# A minibinder against a Rhodospirillales toxin

The target was a toxin from Rhodospirillales: MKYRTTRQADQDIIDIYVQGAAAFGIDQAERYHERLVKAFELLAENPLLARERKEFDPPVRLHPCQAHMIAYITRPEGILIVRVLHGRQACERHLT

The starting binder had this sequence: MTDLEILYEAYKRLKKKKHKAYMFFFIPVLATLAKKLLNASSKELNRQAKILVKNYPEMAHVHNADKVRDFVREVAKEAEEIERELNQ

All structures and binding effects described here came from computation, and none was measured.

## The binder's N-terminus and the target's acidic patch

The first mutant carried the binder swaps Met1→Trp and Phe25→Tyr. Met1 had lain against target Gly25 and formed a backbone hydrogen bond with target Ala22, while Phe25 had nestled among target Ile13, Tyr17 and His33. The pair was predicted to reduce affinity sharply, so the starting design remained the incumbent, the best so far. No reliable complex emerged, and this mutant alone could not apportion the blame.

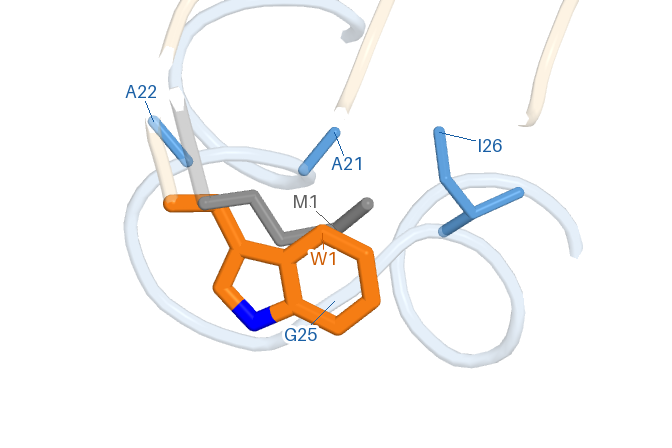
Binder Met1→Trp near target Ala21, Ala22, Gly25 and Ile26, with the old side chain gray, the new one orange and target residues blue. Throughout, dashed lines are the polar contacts of just the one model drawn; the description keeps to bonds found in a majority of the models.

The next mutant combined Arg13→Asn and Thr32→Leu. Arg13, in binder helix 1, had leaned on target Ile26 and formed salt bridges with target Asp27 and Glu30; Thr32, in helix 2, had touched target Ile14. The swaps were expected to leave the binder far less able to bind. Its placement became uncertain, perhaps because short, neutral asparagine could not replace the salt bridges, although neither swap was isolated.

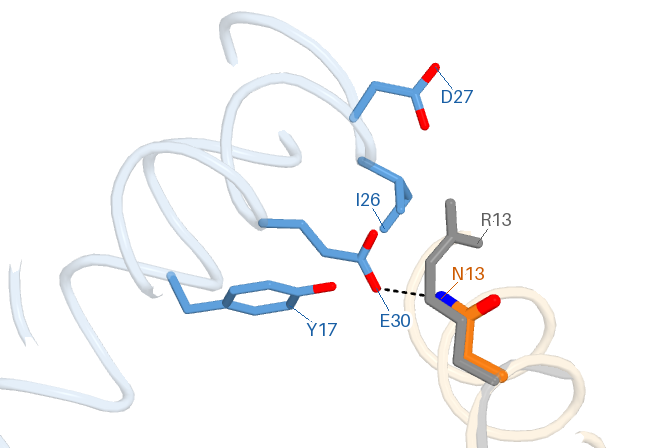
Binder Arg13→Asn near target Ile26, Asp27 and Glu30.

Arg13→His altered only the binder's partner for that acidic patch. The incumbent was predicted to remain plainly the better binder. His13 made a hydrogen bond to target Glu30, but the salt bridges and the contact with target Ile26 disappeared. Shorter and mostly uncharged, histidine apparently did only part of arginine's job.

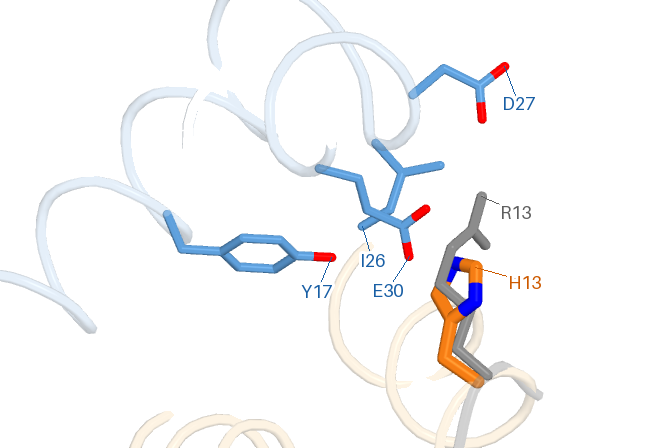
Binder Arg13→His near target Ile26, Asp27 and Glu30.

## The contact faces of helices 1 and 2

Glu9→Val came with Phe25→Tyr. Binder Glu9 had rested on target Ile26, and Phe25 on the surface around target Tyr17. With these swaps, the modelled binder ended up binding far worse. It had no trustworthy bound position, so the contribution of valine could not be read.

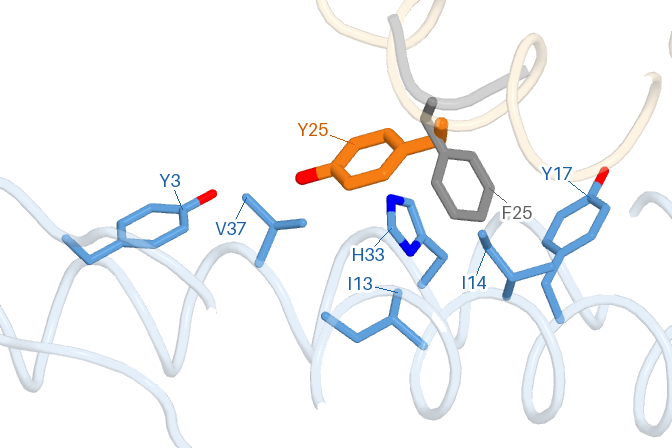
Binder Phe25→Tyr, overlaid on the incumbent's pose, near target Ile13, Ile14, Tyr17 and His33.

Phe25→Gly and Val29→Tyr changed binder residues a helical turn apart, both of which had touched target Tyr17. The prediction was that they severely impaired binding. No dependable contacts could be assigned. Glycine may have emptied a hydrophobic site while tyrosine crowded the next one.

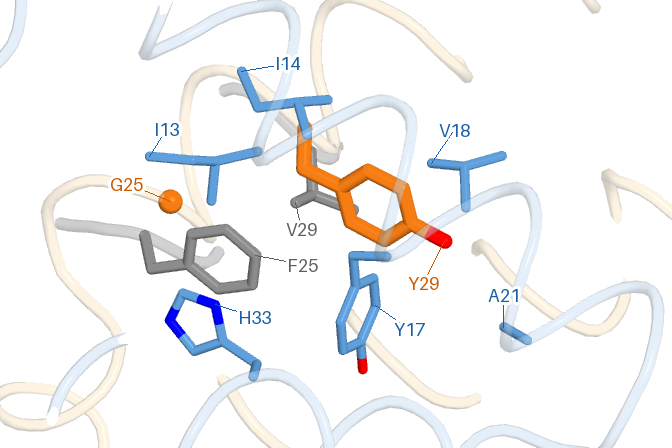
Binder Phe25→Gly and Val29→Tyr, overlaid on the incumbent's pose, near target Ile14, Tyr17, Val18 and His33.

Phe25→Tyr then stood alone, adding a hydroxyl to the ring that had met target Ile13, Tyr17 and His33. It was computed to be a strongly affinity-reducing change. The complex was poorly defined, possibly because the hydroxyl lacked room or a hydrogen-bond partner. This swap could by itself account for the earlier losses that included it, leaving Met1→Trp and Glu9→Val unjudged.

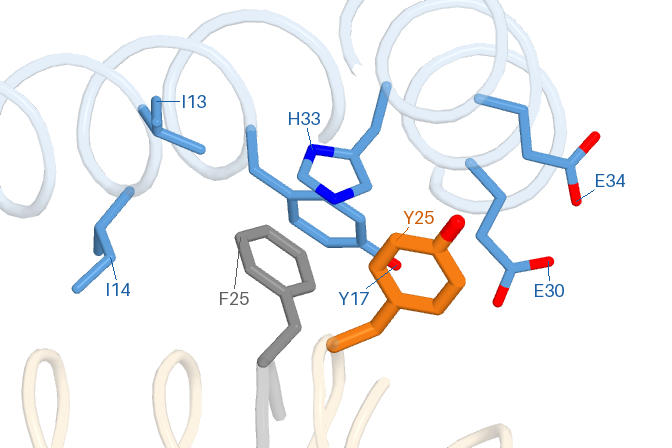
Binder Phe25→Tyr near target Ile13, Tyr17, Glu30 and His33.

Glu9→Asn and Arg13→Tyr replaced binder residues that had flanked target Ile26, including the arginine that reached the acidic patch. The mutant was predicted to be much less able to bind. It found no convincing orientation. Loss of the positive charge was a plausible cause, though the asparagine may have contributed.

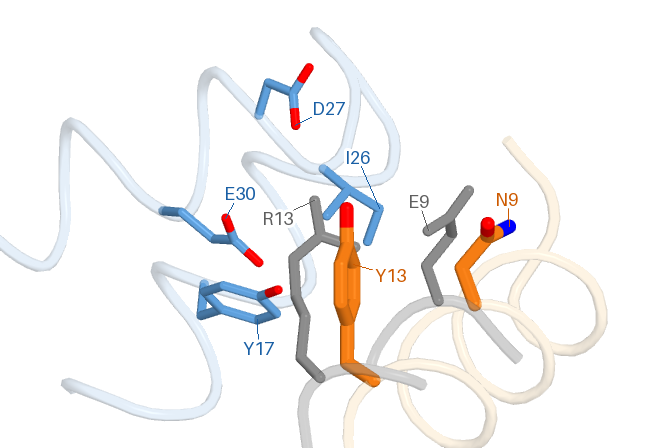
Binder Glu9→Asn and Arg13→Tyr near target Ile26, Asp27 and Glu30.

Phe25→Tyr and Phe26→Tyr added hydroxyls to adjacent binder rings, both previously against target Tyr17. The incumbent was expected to remain the better binder by a wide margin. The new interface could not be modelled with confidence. Since Phe25→Tyr alone had fared similarly, the result said little about position 26.

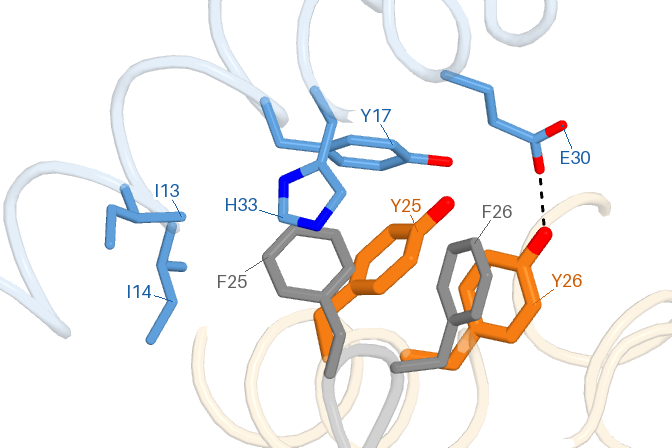
Binder Phe25→Tyr and Phe26→Tyr near target Ile13, Tyr17, Glu30 and His33.

Ile6→Leu accompanied Arg13→Ala. Binder Ile6 had covered target Ala21 and Ala22, and Arg13 had paired with target Asp27 and Glu30. In the calculation, the binder ended up binding much worse. No clear binding mode remained. Alanine's lack of reach and charge seemed the likelier cause, but the altered branching at position 6 could not be excluded.

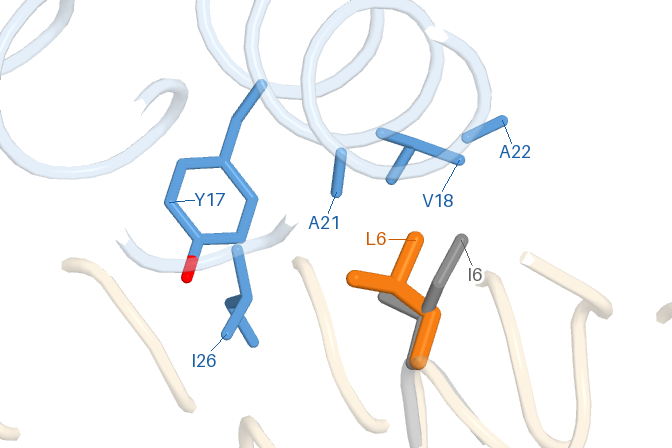
Binder Ile6→Leu, overlaid on the incumbent's pose, near target Val18, Ala21 and Ala22.

Ile6→Trp and Phe25→Asn enlarged the residue over those target alanines and shrank the one between target Ile13 and His33. Together they were predicted to impair binding greatly. The geometry was too uncertain to interpret, although an oversized indole and a polar amide on a largely nonpolar surface were both possible liabilities.

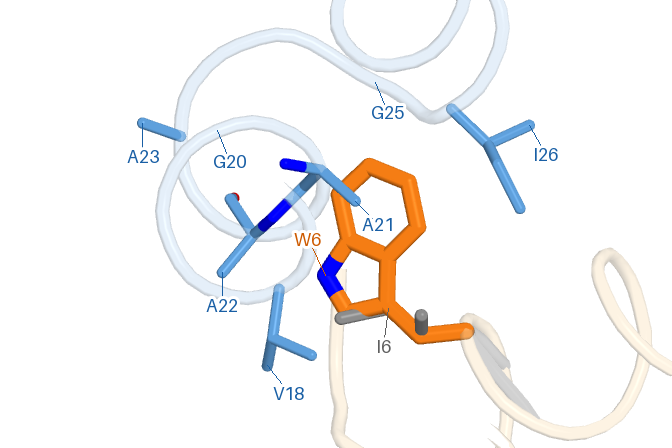
Binder Ile6→Trp, overlaid on the incumbent's pose, near target Ala21, Ala22 and Gly25.

Phe25→Met put a flexible chain in place of the ring beside target Ile13, Tyr17 and His33. The swap brought a large reduction in computed affinity. No credible complex formed in the model. Hydrophobicity alone was apparently insufficient in this incumbent, which may have depended on the ring's flat shape.

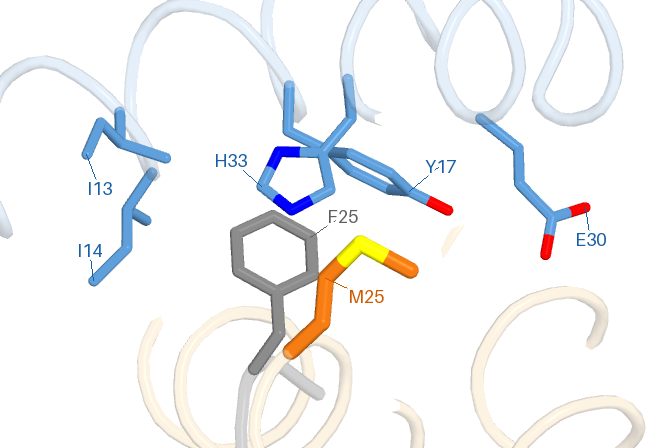
Binder Phe25→Met near target Ile13, Ile14, Tyr17 and His33.

Arg13→Phe placed a nonpolar ring where arginine had met target Ile26, Asp27 and Glu30. It was expected to leave the binder far less capable of binding. The mutant could not be placed reliably. Unlike histidine, phenylalanine offered the carboxylates no hydrogen bond, which may explain its heavier penalty.

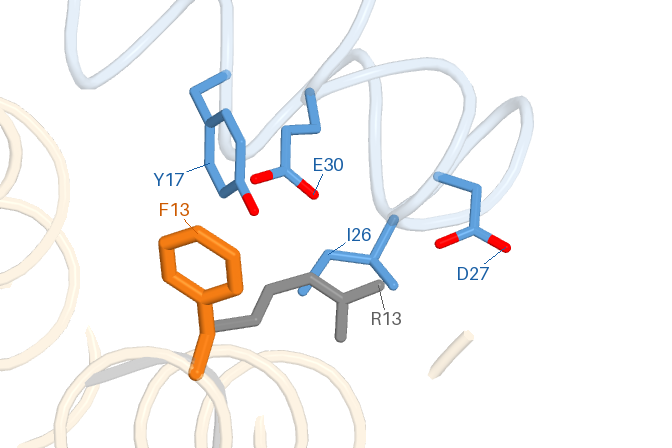
Binder Arg13→Phe, overlaid on the incumbent's pose, near target Ile26, Asp27 and Glu30.

Phe25→Ile and Val29→Phe effectively moved a ring one turn along helix 2, between binder positions that had both contacted target Tyr17. The incumbent stayed far ahead in predicted binding. The new contacts were unresolved, but the result suggested that aromatic and branched side chains could not simply trade places here.

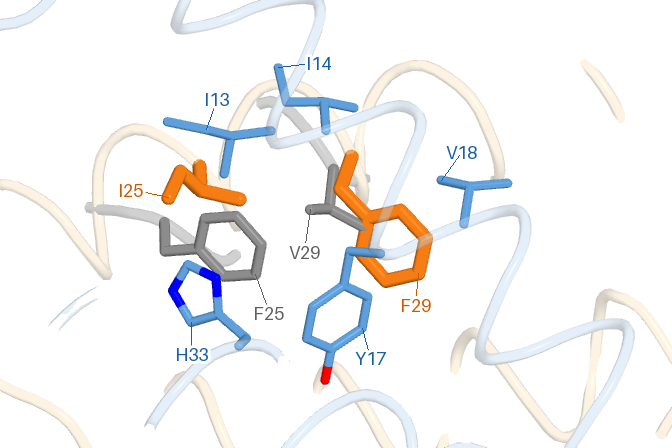
Binder Phe25→Ile and Val29→Phe near target Ile13, Ile14, Tyr17 and Val18.

## The surroundings of target Tyr17

Ala10→Leu was paired with Pro28→Gly. Binder Ala10 had only grazed target Ile26, while Pro28, within helix 2, had sat against target Ile14. The binder ended up with far better predicted binding, and this mutant became the incumbent.

Leu10 reached target Tyr17 and Ile26, whereas Gly28 scarcely met target Ile14. Elsewhere, binder Met1 gained contact with target Ile26, binder His19 hydrogen-bonded to target Glu30, and binder Tyr22 settled against target His33. Leucine may have filled a gap, or removing proline, which cannot donate a helical hydrogen bond, may have let helix 2 sit better. The pair did not separate these explanations.

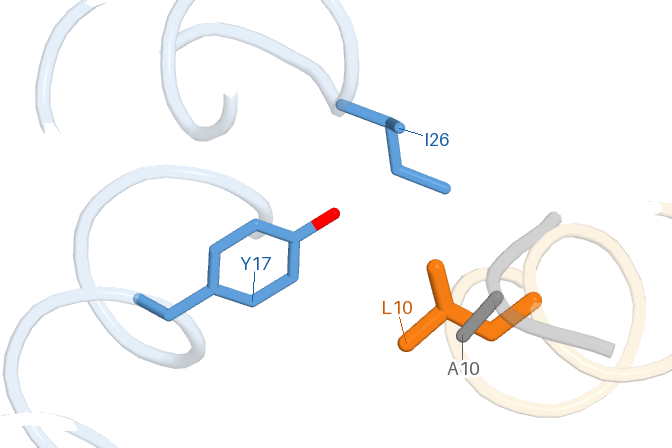
Binder Ala10→Leu near target Tyr17 and Ile26.

On that background, Phe26→Leu removed a binder ring that had lain against target Tyr17 and Glu30. The swap was predicted to improve binding and was carried forward. Leu26 made no lasting contact with the target. Binder Tyr22 left target His33 to pack against and hydrogen-bond with target Glu30, while binder His19 lost its bond to that glutamate and binder Arg13 lost touch with target Ile26. The smaller side chain probably gave Tyr22 room to approach the carboxylate.

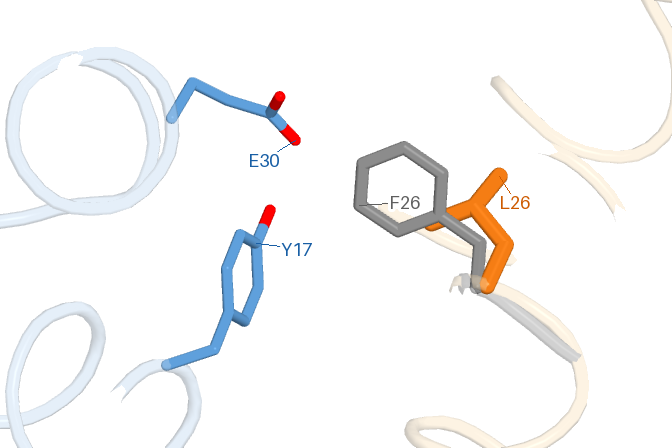
Binder Phe26→Leu near target Tyr17 and Glu30.

Leu10→Ala and Leu30→Ile followed. Binder Leu10 had touched target Tyr17 and Ile26, whereas Leu30 had no persistent partner on the target. The pair was computed to enhance affinity, and the mutant became the incumbent.

Neither new residue held a stable target contact, but binder Met1 gained target Ala21, binder Arg13 regained target Ile26, and binder Tyr22 regained target His33. A subtle repacking of the helices was possible, though local contacts did not explain the gain. Leu10 was evidently dispensable here, which hinted that removing the proline had mattered in the earlier pair.

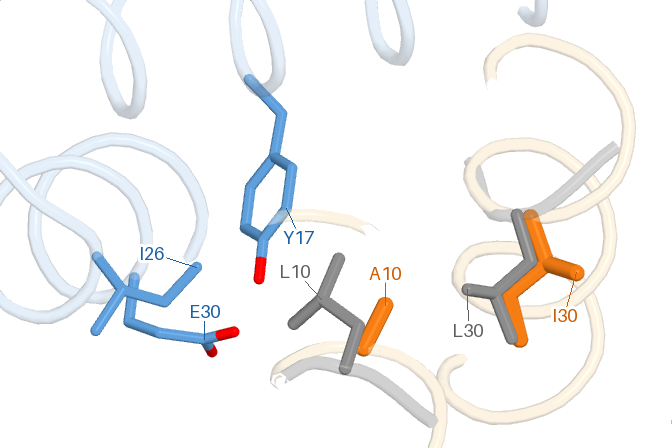
Binder Leu10→Ala and Leu30→Ile, shown with target Tyr17, Ile26 and Glu30.

## The stretch from target His33 to Gln11

Phe25→Thr came with Thr32→Leu. In the incumbent, Phe25 had contacted target Ile13, Ile14, Tyr17 and His33, and Thr32 had touched target Ile14 and hydrogen-bonded to target Gln11. The swaps were expected to leave the binder about as able to bind as before, and were not kept.

Thr25 stayed against target Tyr17 and His33 and added a hydrogen bond to the histidine; Leu32 retained only target Ile14. Binder Tyr22 and Leu26 both closed onto target Tyr17, and Tyr22 switched its hydrogen bond there from target Glu30. These adjustments may have compensated for the missing ring, a tolerance not seen with the replacements tried in the starting design.

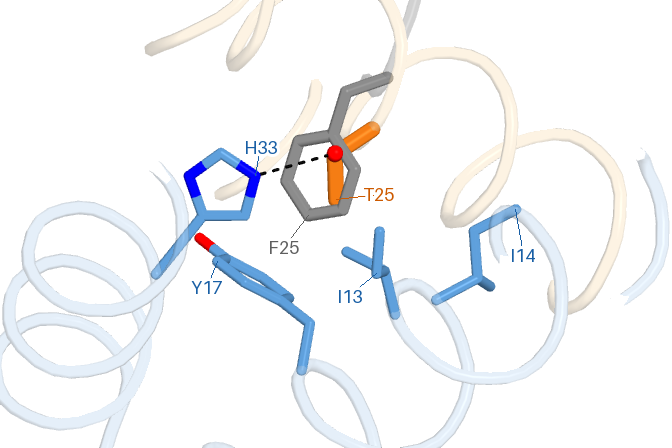
Binder Phe25→Thr near target Ile13, Ile14, Tyr17 and His33.

His19→Ser and Thr32→Ser changed a binder loop residue that no longer held the target and the threonine that had met target Gln11 and Ile14. The mutant was predicted roughly to match the incumbent, which was retained. Ser19 likewise had no regular partner, Ser32 only brushed target Gln11 and Ile14, and binder Tyr22 lost target His33. The weakened contacts therefore seemed to contribute little.

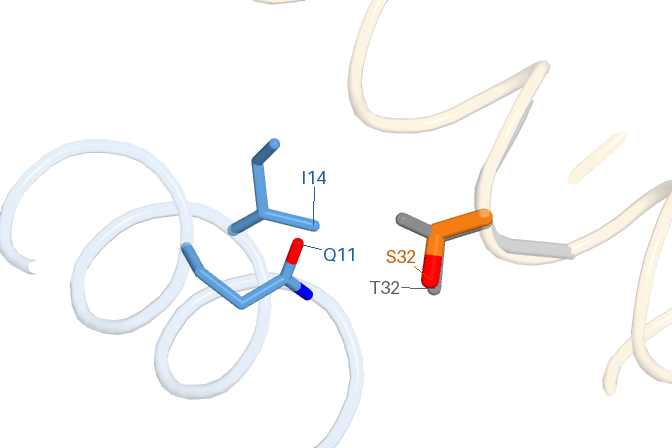
Binder Thr32→Ser near target Gln11 and Ile14.

## The interface as a whole

The best design differed from the start by Phe26→Leu, Pro28→Gly and Leu30→Ile. It was predicted to bind far better, through a confidently modelled interface.

Its sequence was: MTDLEILYEAYKRLKKKKHKAYMFFLIGVIATLAKKLLNASSKELNRQAKILVKNYPEMAHVHNADKVRDFVREVAKEAEEIERELNQ

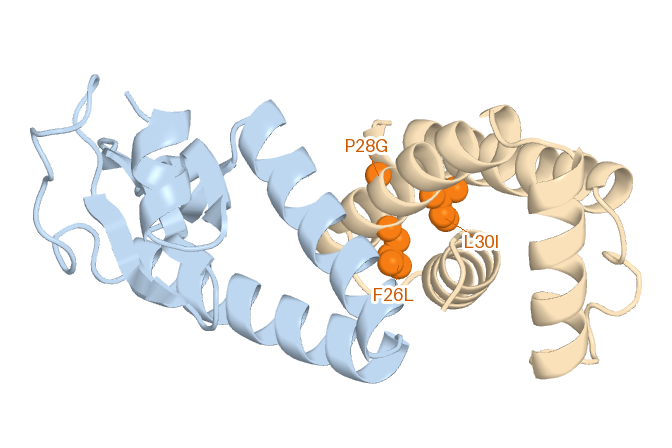
The whole final complex, with the target pale blue, the binder pale orange and the side chains that differ from the start as orange spheres.

On binder helix 1, the predictions favored a long, positive side chain at position 13, where arginine lay across target Ile26 and paired with target Asp27 and Glu30. Histidine was a poorer substitute and phenylalanine much poorer. Binder Met1, Ile6 and Glu9 covered the target surface from Ala21 to Ile26, although no single swap established their individual requirements.

On helix 2, the predictions favored a largely nonpolar face, with binder Phe25, Val29 and Leu33 spanning target Ile13, Ile14, Tyr17, Val18 and His33. At its edges, binder Tyr22 hydrogen-bonded to target Glu30, and the more replaceable Thr32 to target Gln11. Phenylalanine was the safest choice at position 25: tyrosine and methionine were very costly in the starting design, and threonine was tolerated in a later one alongside Leu32. Leucine was preferred to phenylalanine at position 26, while Gly28 and Ile30 were supported only as members of paired swaps. The features to avoid, by these predictions, were an uncharged residue at binder position 13, a hydroxyl on the ring at 25 and, more tentatively, a proline within helix 2.